The target was the POLO box domain of the serine/threonine-protein kinase PLK from Giardia intestinalis.

Target sequence: YIMSWVDYSNRYGFAYQISNGSIGVIFNDESAAILSPNALIVDYSPSLLDAAFDRALFEEGTTILSEKKFKLLSFFRDYLEN

The site combined a strand and loop, running from Trp5 to Tyr12, with a helical surface. That surface carried charged Glu67, Lys68 and Lys71 alongside the more hydrophobic Leu72, Phe75, Phe76 and Tyr79.

The binder was an antibody Fv, with its heavy and light chains each numbered sequentially. At the outset it could not be placed on the target with confidence.

Starting sequences: VH: QVQLQESGPGLVKPSETLSLTCTVSGFSVTSYYLHWVRQAPGKGLEWLGVILKNGNTVYNTPFTSRLTISVDTSKNQFSLKLSSVTAADTAVYYCAREDNDGLLHWGQGTLVTVSS VL: EIVLTQSPDFQSVTPKEKVTITCRASQSVYDDLHWYQQKPDQSPKLLIKHATTLESGIPSRFSGSGSGTDFTLTINSLEAEDAATYYCQQMFGLPETFGQGTKLEIK

All structures and binding outcomes described here were computed, and none was measured.

## Variant 1: heavy N56K

Heavy N56K, in CDR-H2, was predicted to bind worse than the starting design. Neither had a reliable pose, so contacts could not explain the difference. The starting design remained the incumbent.

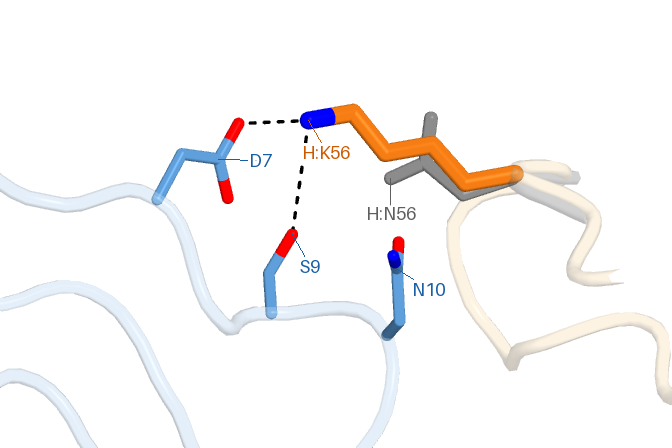
Heavy N56K near target Asp7, Ser9 and Asn10, with the old binder laid onto the new pose (old side chain gray, new orange, target residues blue). Dashes in these pictures mark polar contacts in a single prediction; the text follows the consensus of the predictions, so the two can differ.

## Variant 2: heavy T30S, light Y30F and M91F

Heavy T30S with light Y30F and M91F gave a predicted gain and became the incumbent. A defined pose emerged, with light Phe30 in CDR-L1 lying against target Glu67, Lys68 and Lys71, whose aliphatic stems plausibly suited a nonpolar ring. In CDR-L3, light Phe91 rested on target Arg11 and hydrogen-bonded through its backbone to Arg11 and Tyr12. Heavy Ser30 made no lasting contact. The gain could not be assigned to one replacement.

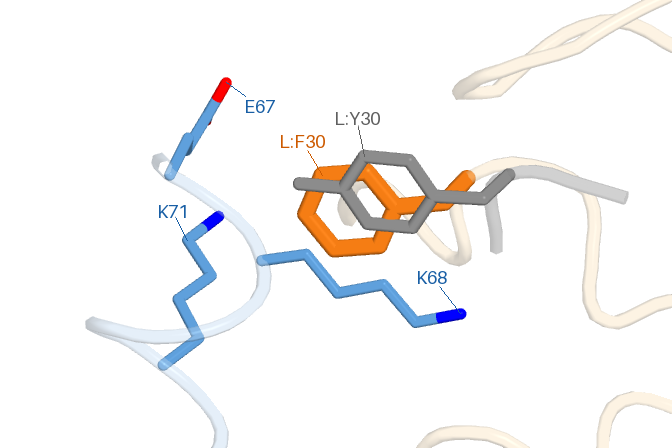
Light Y30F with target Glu67, Lys68 and Lys71.

## Variant 3: heavy N54D, light E55Q and E96K

Heavy N54D with light E55Q and E96K was slightly favored by the calculation, and all three were carried forward. In CDR-H2, heavy Asn54 had only grazed target Trp5 and Asp7, whereas Asp54 sat against Asp7 and hydrogen-bonded to its backbone. Nearby, heavy Asn56 gained hydrogen bonds to target Tyr79 and the Trp5 backbone.

Light Lys96 bonded to target Tyr12 but put a positive charge beside Arg11, which lost its salt bridges to light Glu96 and heavy Glu98. That trade may explain the small margin. Light position 55 had no steady contact before or after.

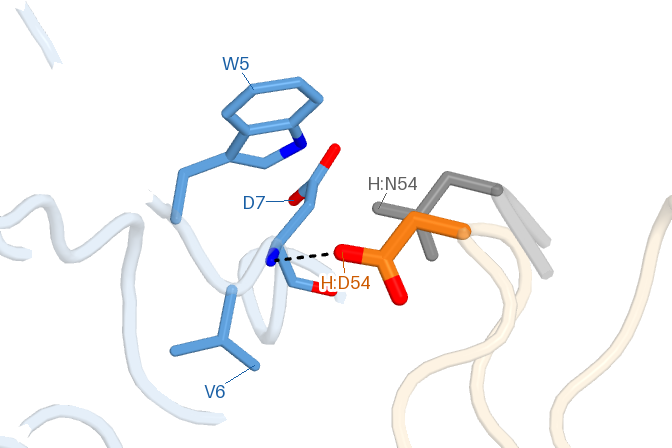
Heavy N54D with target Trp5, Val6 and Asp7.

## Variant 4: heavy D54S

Heavy D54S brought a large predicted loss. Aspartate had bonded to the backbone of target Asp7, and with serine no dependable pose remained. The shorter, neutral side chain probably could not reproduce that anchor.

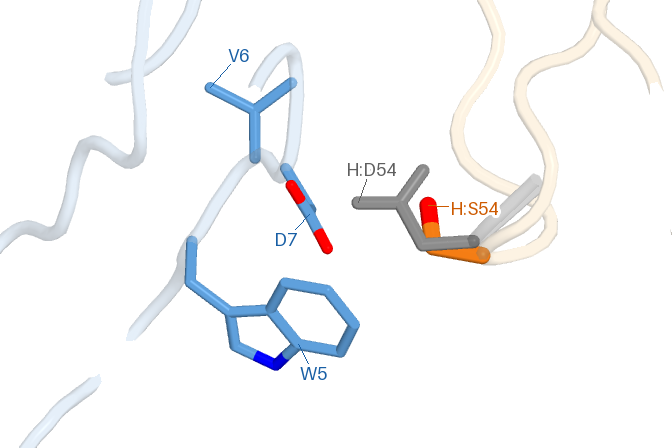
Heavy D54S beside target Trp5, Val6 and Asp7.

## Variant 5: heavy N56W, light Q27D and F92E

Predicted binding was far weaker with heavy N56W plus light Q27D and F92E. In the incumbent, heavy Asn56 bonded to target Trp5 and Tyr79, light Gln27 bonded to target Lys71, and light Phe92 leaned on target Lys68. With all three changed and the pose uncertain, the cause could not be isolated.

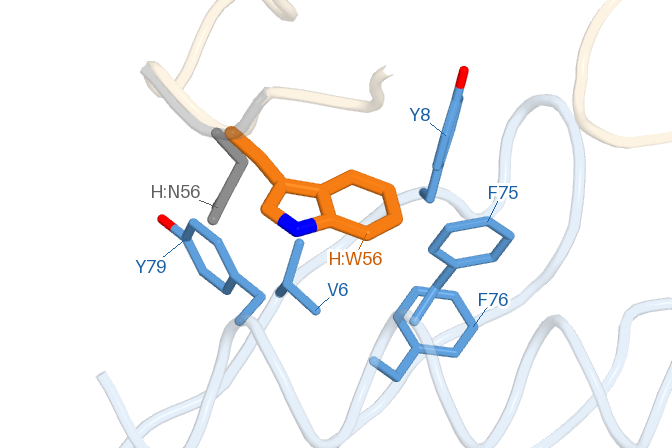
Heavy N56W near target Val6, Tyr8, Phe75 and Tyr79, with the old binder overlaid on the new pose.

## Variant 6: heavy L52N

Heavy L52N was predicted to destabilize the complex greatly. This CDR-H2 leucine had packed against target Tyr8, and the variant could not be confidently placed. A polar amide was presumably a poor substitute for hydrocarbon beside that ring.

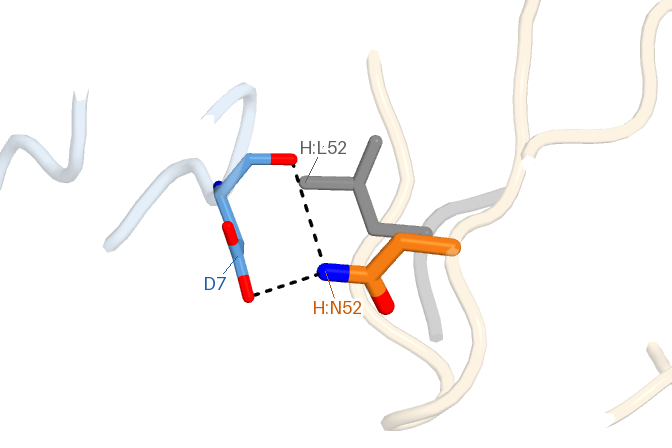
Heavy L52N near target Asp7, with the old binder overlaid on the new pose.

## Variant 7: heavy Y33F

The calculation disfavored heavy Y33F. This CDR-H1 tyrosine had lain against target Tyr8 and Asn10 while hydrogen-bonding to the backbone of Asp7, Ser9 and Asn10. Removing just its hydroxyl left no reliable pose, suggesting that those bonds helped position the binder.

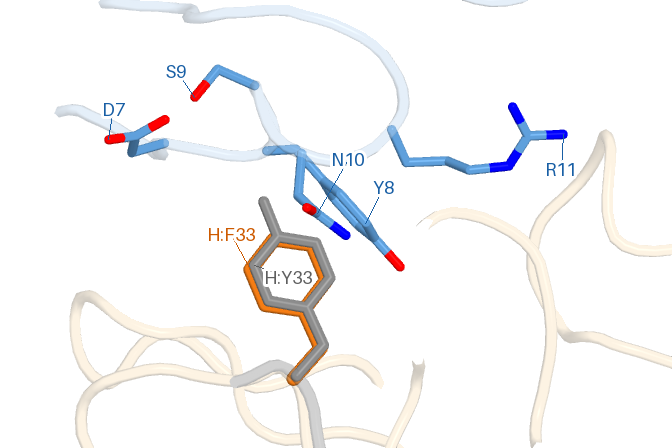
Heavy Y33F with target Asp7 through Arg11.

## Variant 8: light F92W

Light F92W left predicted binding about the same and was not adopted. Tryptophan kept both the packing against target Lys68 and the bond from its own backbone to Tyr12, so the larger ring apparently added little. Elsewhere, light Phe91 regained packing with target Arg11, while heavy Lys53 lost its bond to target Asn10.

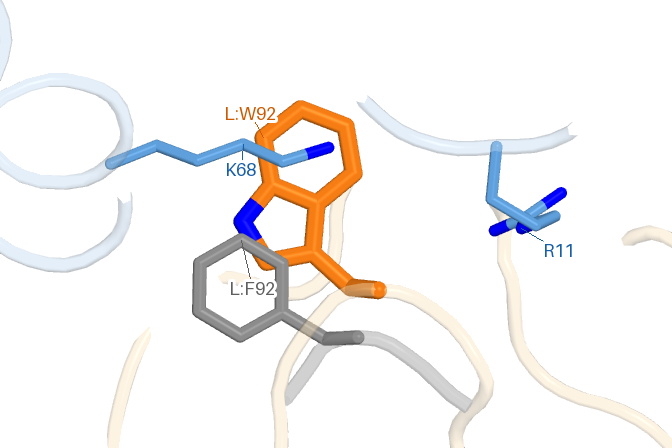
Light F92W with target Arg11 and Lys68.

## Variant 9: heavy N56I, light F91G and L94F

Combining heavy N56I with light F91G and L94F produced a large predicted loss and no trustworthy pose. Isoleucine lacked the hydrogen-bonding amide of heavy Asn56, and glycine may have loosened the CDR-L3 backbone that bonded to target Arg11. Light Leu94 had nestled among target Tyr8, Tyr12 and Phe75, where a ring might have been crowded. Any of these could have contributed.

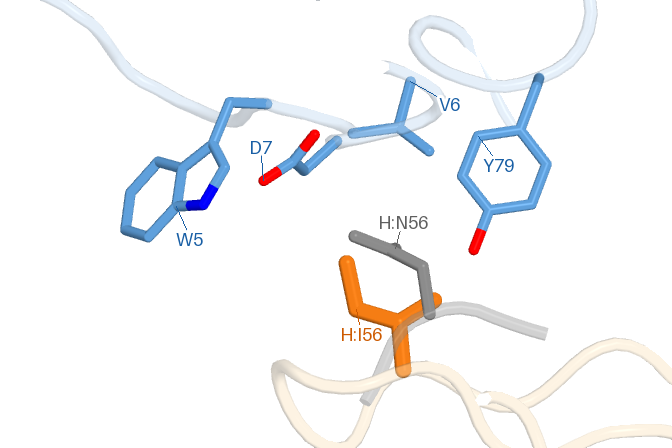
Heavy N56I with target Trp5, Val6, Asp7 and Tyr79.

## Variant 10: heavy N56R

Heavy N56R alone was predicted to bind far worse. Asparagine had touched target Val6 and linked the Trp5 backbone to Tyr79 by hydrogen bonds, whereas arginine left the pose unresolved. This suggested that the space between strand and helix suited a short, neutral amide better than a long cation.

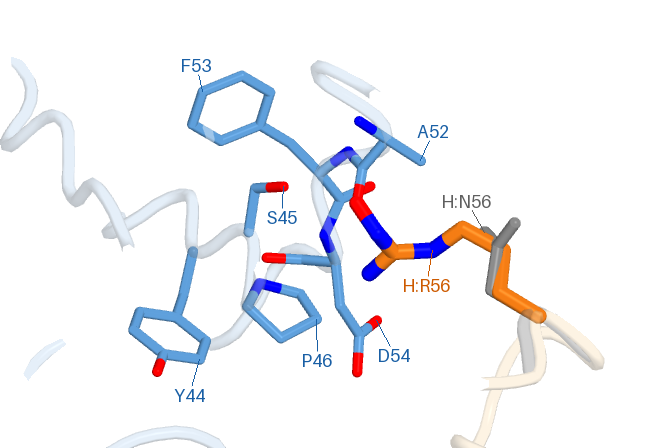
Heavy N56R near target Tyr44, Pro46, Phe53 and Asp54, with the old binder overlaid on the new pose.

## Variant 11: heavy Y33W

With heavy Y33W, predicted binding was weaker. No confident placement survived the loss of the tyrosine and its bonds to the backbone of target Asp7, Ser9 and Asn10. As with phenylalanine, aromatic character alone seemed insufficient.

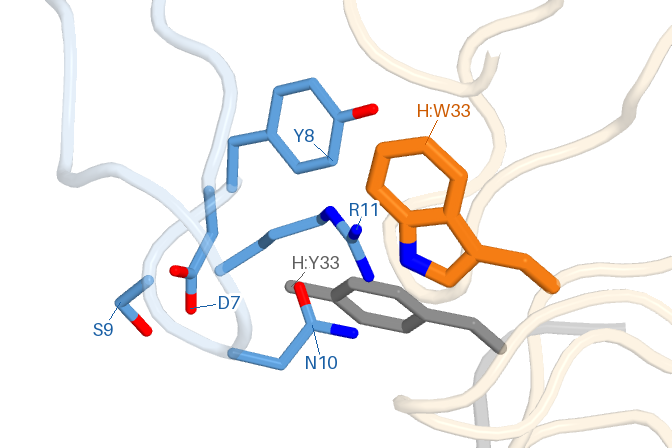
Heavy Y33W with target Asp7 through Arg11.

## Variant 12: heavy V58M

Heavy V58M made essentially no predicted difference, and the incumbent stayed. This CDR-H2 valine had touched target Phe75, while methionine also reached Tyr8 and Tyr79. Among other shifts, light Leu94 lost contact with target Tyr8, so the longer side chain may only have redistributed the packing.

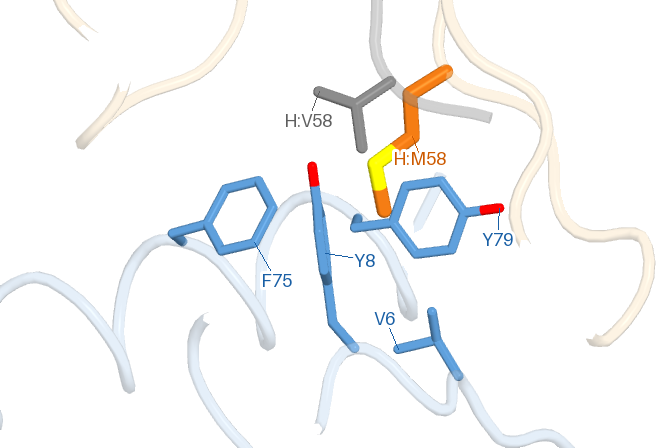
Heavy V58M with target Val6, Tyr8, Phe75 and Tyr79.

## Variant 13: heavy D54N and D101G, light F91M

Heavy D54N and D101G with light F91M were strongly disfavored by the calculation and gave no dependable pose. Heavy Asp54 had bonded to the target Asp7 backbone, heavy Asp101 in CDR-H3 had formed a salt bridge with target Arg11, and the light Phe91 backbone had bonded to that same arginine. Losing both carboxylates was a plausible cause, though not an isolated one.

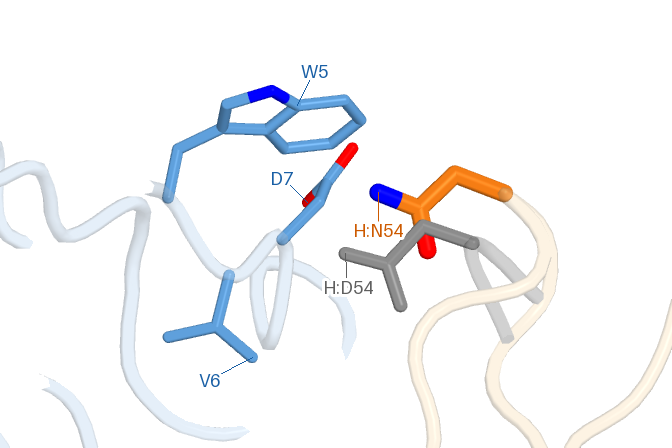
Heavy D54N with target Trp5, Val6 and Asp7.

## Variant 14: light P95R

Light P95R was predicted to stabilize the complex greatly and became the incumbent. Neither proline nor arginine at this CDR-L3 position touched the target steadily, but the neighboring contacts changed. Light Phe91 gained packing against target Arg11, and light Phe92 reached target Leu72 and Phe75 while giving up its backbone bond to Tyr12. Light Gln27 lost its bond to target Lys71, and heavy Val58 left target Phe75.

The effect was probably indirect: removing proline's backbone constraint may have let the loop settle onto the hydrophobic helical surface.

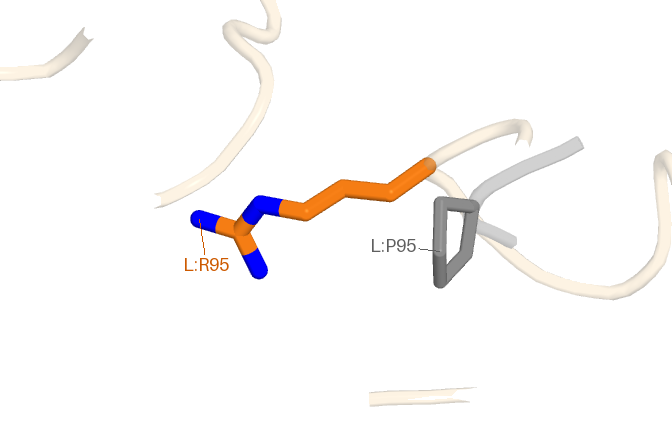
Light P95R, with no target residue near enough to be drawn.

## Variant 15: heavy Y33I, T57L and N100W

Heavy Y33I, T57L and N100W together gave a predicted loss against the new incumbent. Heavy Ile33 still packed against target Tyr8 and Asn10 but lacked tyrosine's bonds to the target backbone, a likely contributor. Heavy Leu57 preserved the bond from its own backbone to target Tyr79. Heavy Trp100 made no steady contact, where asparagine had brushed target Asn10.

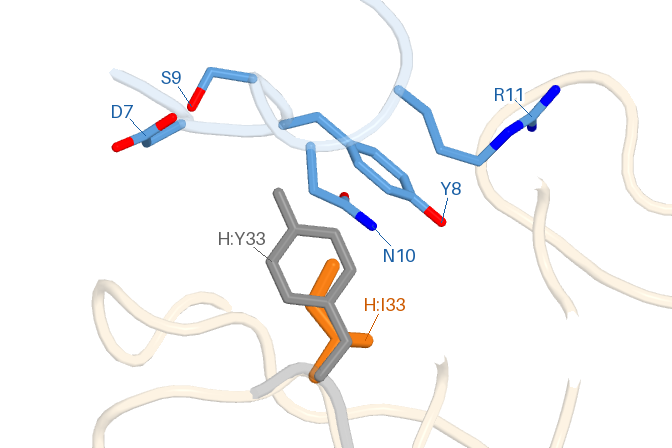
Heavy Y33I with target Asp7 through Arg11.

## Variant 16: heavy Y33F and D54N, light F91M

The variant carrying heavy Y33F and D54N with light F91M was predicted to bind worse. Heavy Phe33 and Asn54 kept their packing but lost the bonds to the target backbone, and heavy Asn56 lost its hydrogen bonds too. Light Met91 bonded through its backbone to target Arg11 and Tyr12, without the former packing on Arg11. New CDR-H3 contacts with target Asn10 and Arg11 apparently did not compensate.

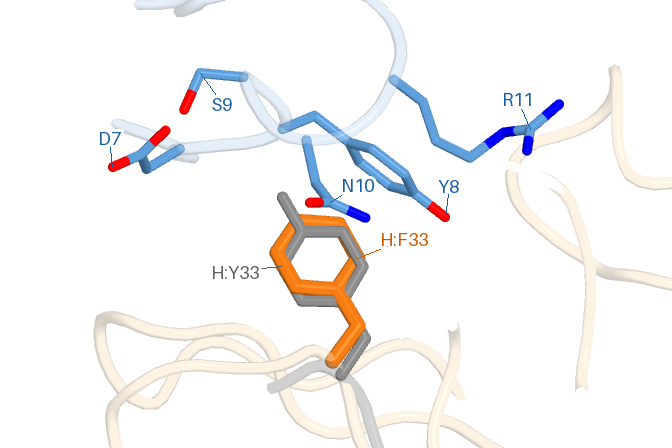
Heavy Y33F beside target Asp7, Tyr8, Ser9, Asn10 and Arg11.

## Variant 17: heavy N56V, light F30Y and F91Q

Heavy N56V with light F30Y and F91Q made predicted binding much weaker. Heavy Val56 touched target Val6 and Tyr79 but made none of asparagine's hydrogen bonds. Target Asp7 also lost its bond to heavy Tyr33 and faced the like charge of heavy Asp54. Light Tyr30 bonded to the target Lys68 backbone but no longer lay against Glu67 or Lys71, while light Gln91 retained packing on target Arg11. Either chain could have contributed to the loss.

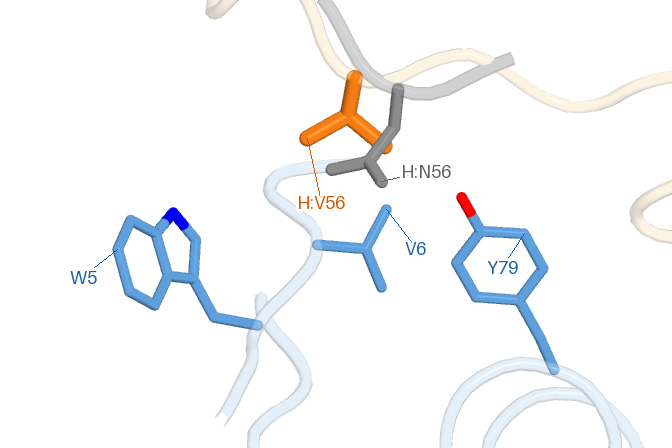
Heavy N56V with target Trp5, Val6 and Tyr79.

## Variant 18: heavy K53Q and N56V, light G93F

Heavy K53Q and N56V with light G93F caused a large predicted loss. Heavy Gln53 kept the bond to target Asn10, but heavy Val56 offered only packing, against target Trp5 and Val6. Light Phe93 touched target Phe75 and lost glycine's backbone bond to Tyr12. Heavy Tyr33 and Asp54 both lost their bonds to target Asp7, and the two aspartates' charges again sat close. Similar disruption in both valine variants suggested that heavy Asn56 helped align its neighbors.

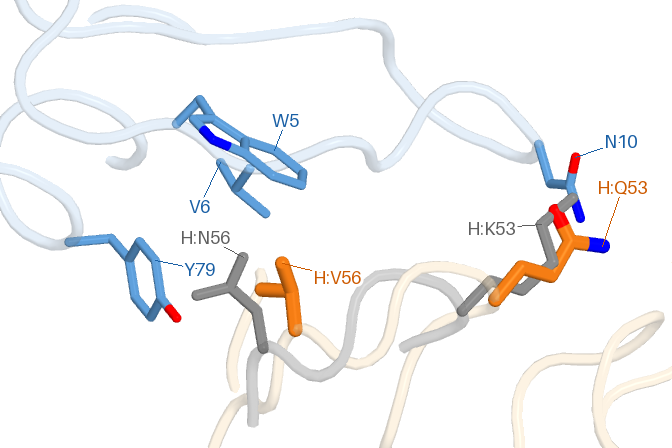
Heavy N56V and K53Q with target Trp5, Val6, Asn10 and Tyr79.

## The resulting design and the target's preferences

Variant 14 was the best overall, carrying heavy T30S and N54D with light Y30F, E55Q, M91F, P95R and E96K. It was predicted to bind far better than the starting design, although confidence in its interface was only moderate.

Final sequences: VH: QVQLQESGPGLVKPSETLSLTCTVSGFSVSSYYLHWVRQAPGKGLEWLGVILKDGNTVYNTPFTSRLTISVDTSKNQFSLKLSSVTAADTAVYYCAREDNDGLLHWGQGTLVTVSS VL: EIVLTQSPDFQSVTPKEKVTITCRASQSVFDDLHWYQQKPDQSPKLLIKHATTLQSGIPSRFSGSGSGTDFTLTINSLEAEDAATYYCQQFFGLRKTFGQGTKLEIK

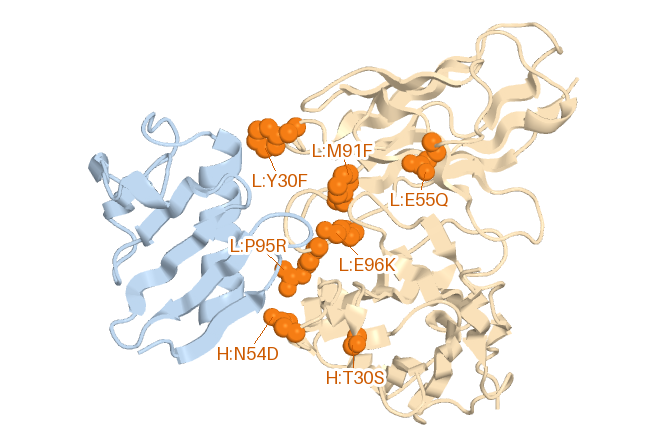
The whole final complex, with the target pale blue, the binder pale orange and side chains differing from the start shown as orange spheres.

Along the target's strand and loop, the predictions favored heavy-chain side chains that hydrogen-bonded to its backbone: the hydroxyl of Tyr33, the carboxylate of Asp54 and the short amide of Asn56. They also favored nonpolar heavy Leu52 against target Tyr8.

On the helical surface, the favored design relied mainly on light-chain packing. Light Phe30 covered the charged end, light Phe92 reached target Leu72 and Phe75, and light Leu94 sat among the target's aromatic rings. Light Phe91 rested on target Arg11, and light Asp32, never varied, formed salt bridges with target Arg11 and Lys68. Arginine was strongly preferred to proline at light position 95, perhaps for loop shape, though no other residue was tried there.

Extra bulk at light position 92 or heavy position 58 was tolerated without predicted benefit. The replacements to avoid were those at heavy positions 33, 52, 54 and 56, since every variant that departed from tyrosine, leucine, aspartate or asparagine there was disfavored, even when packing survived.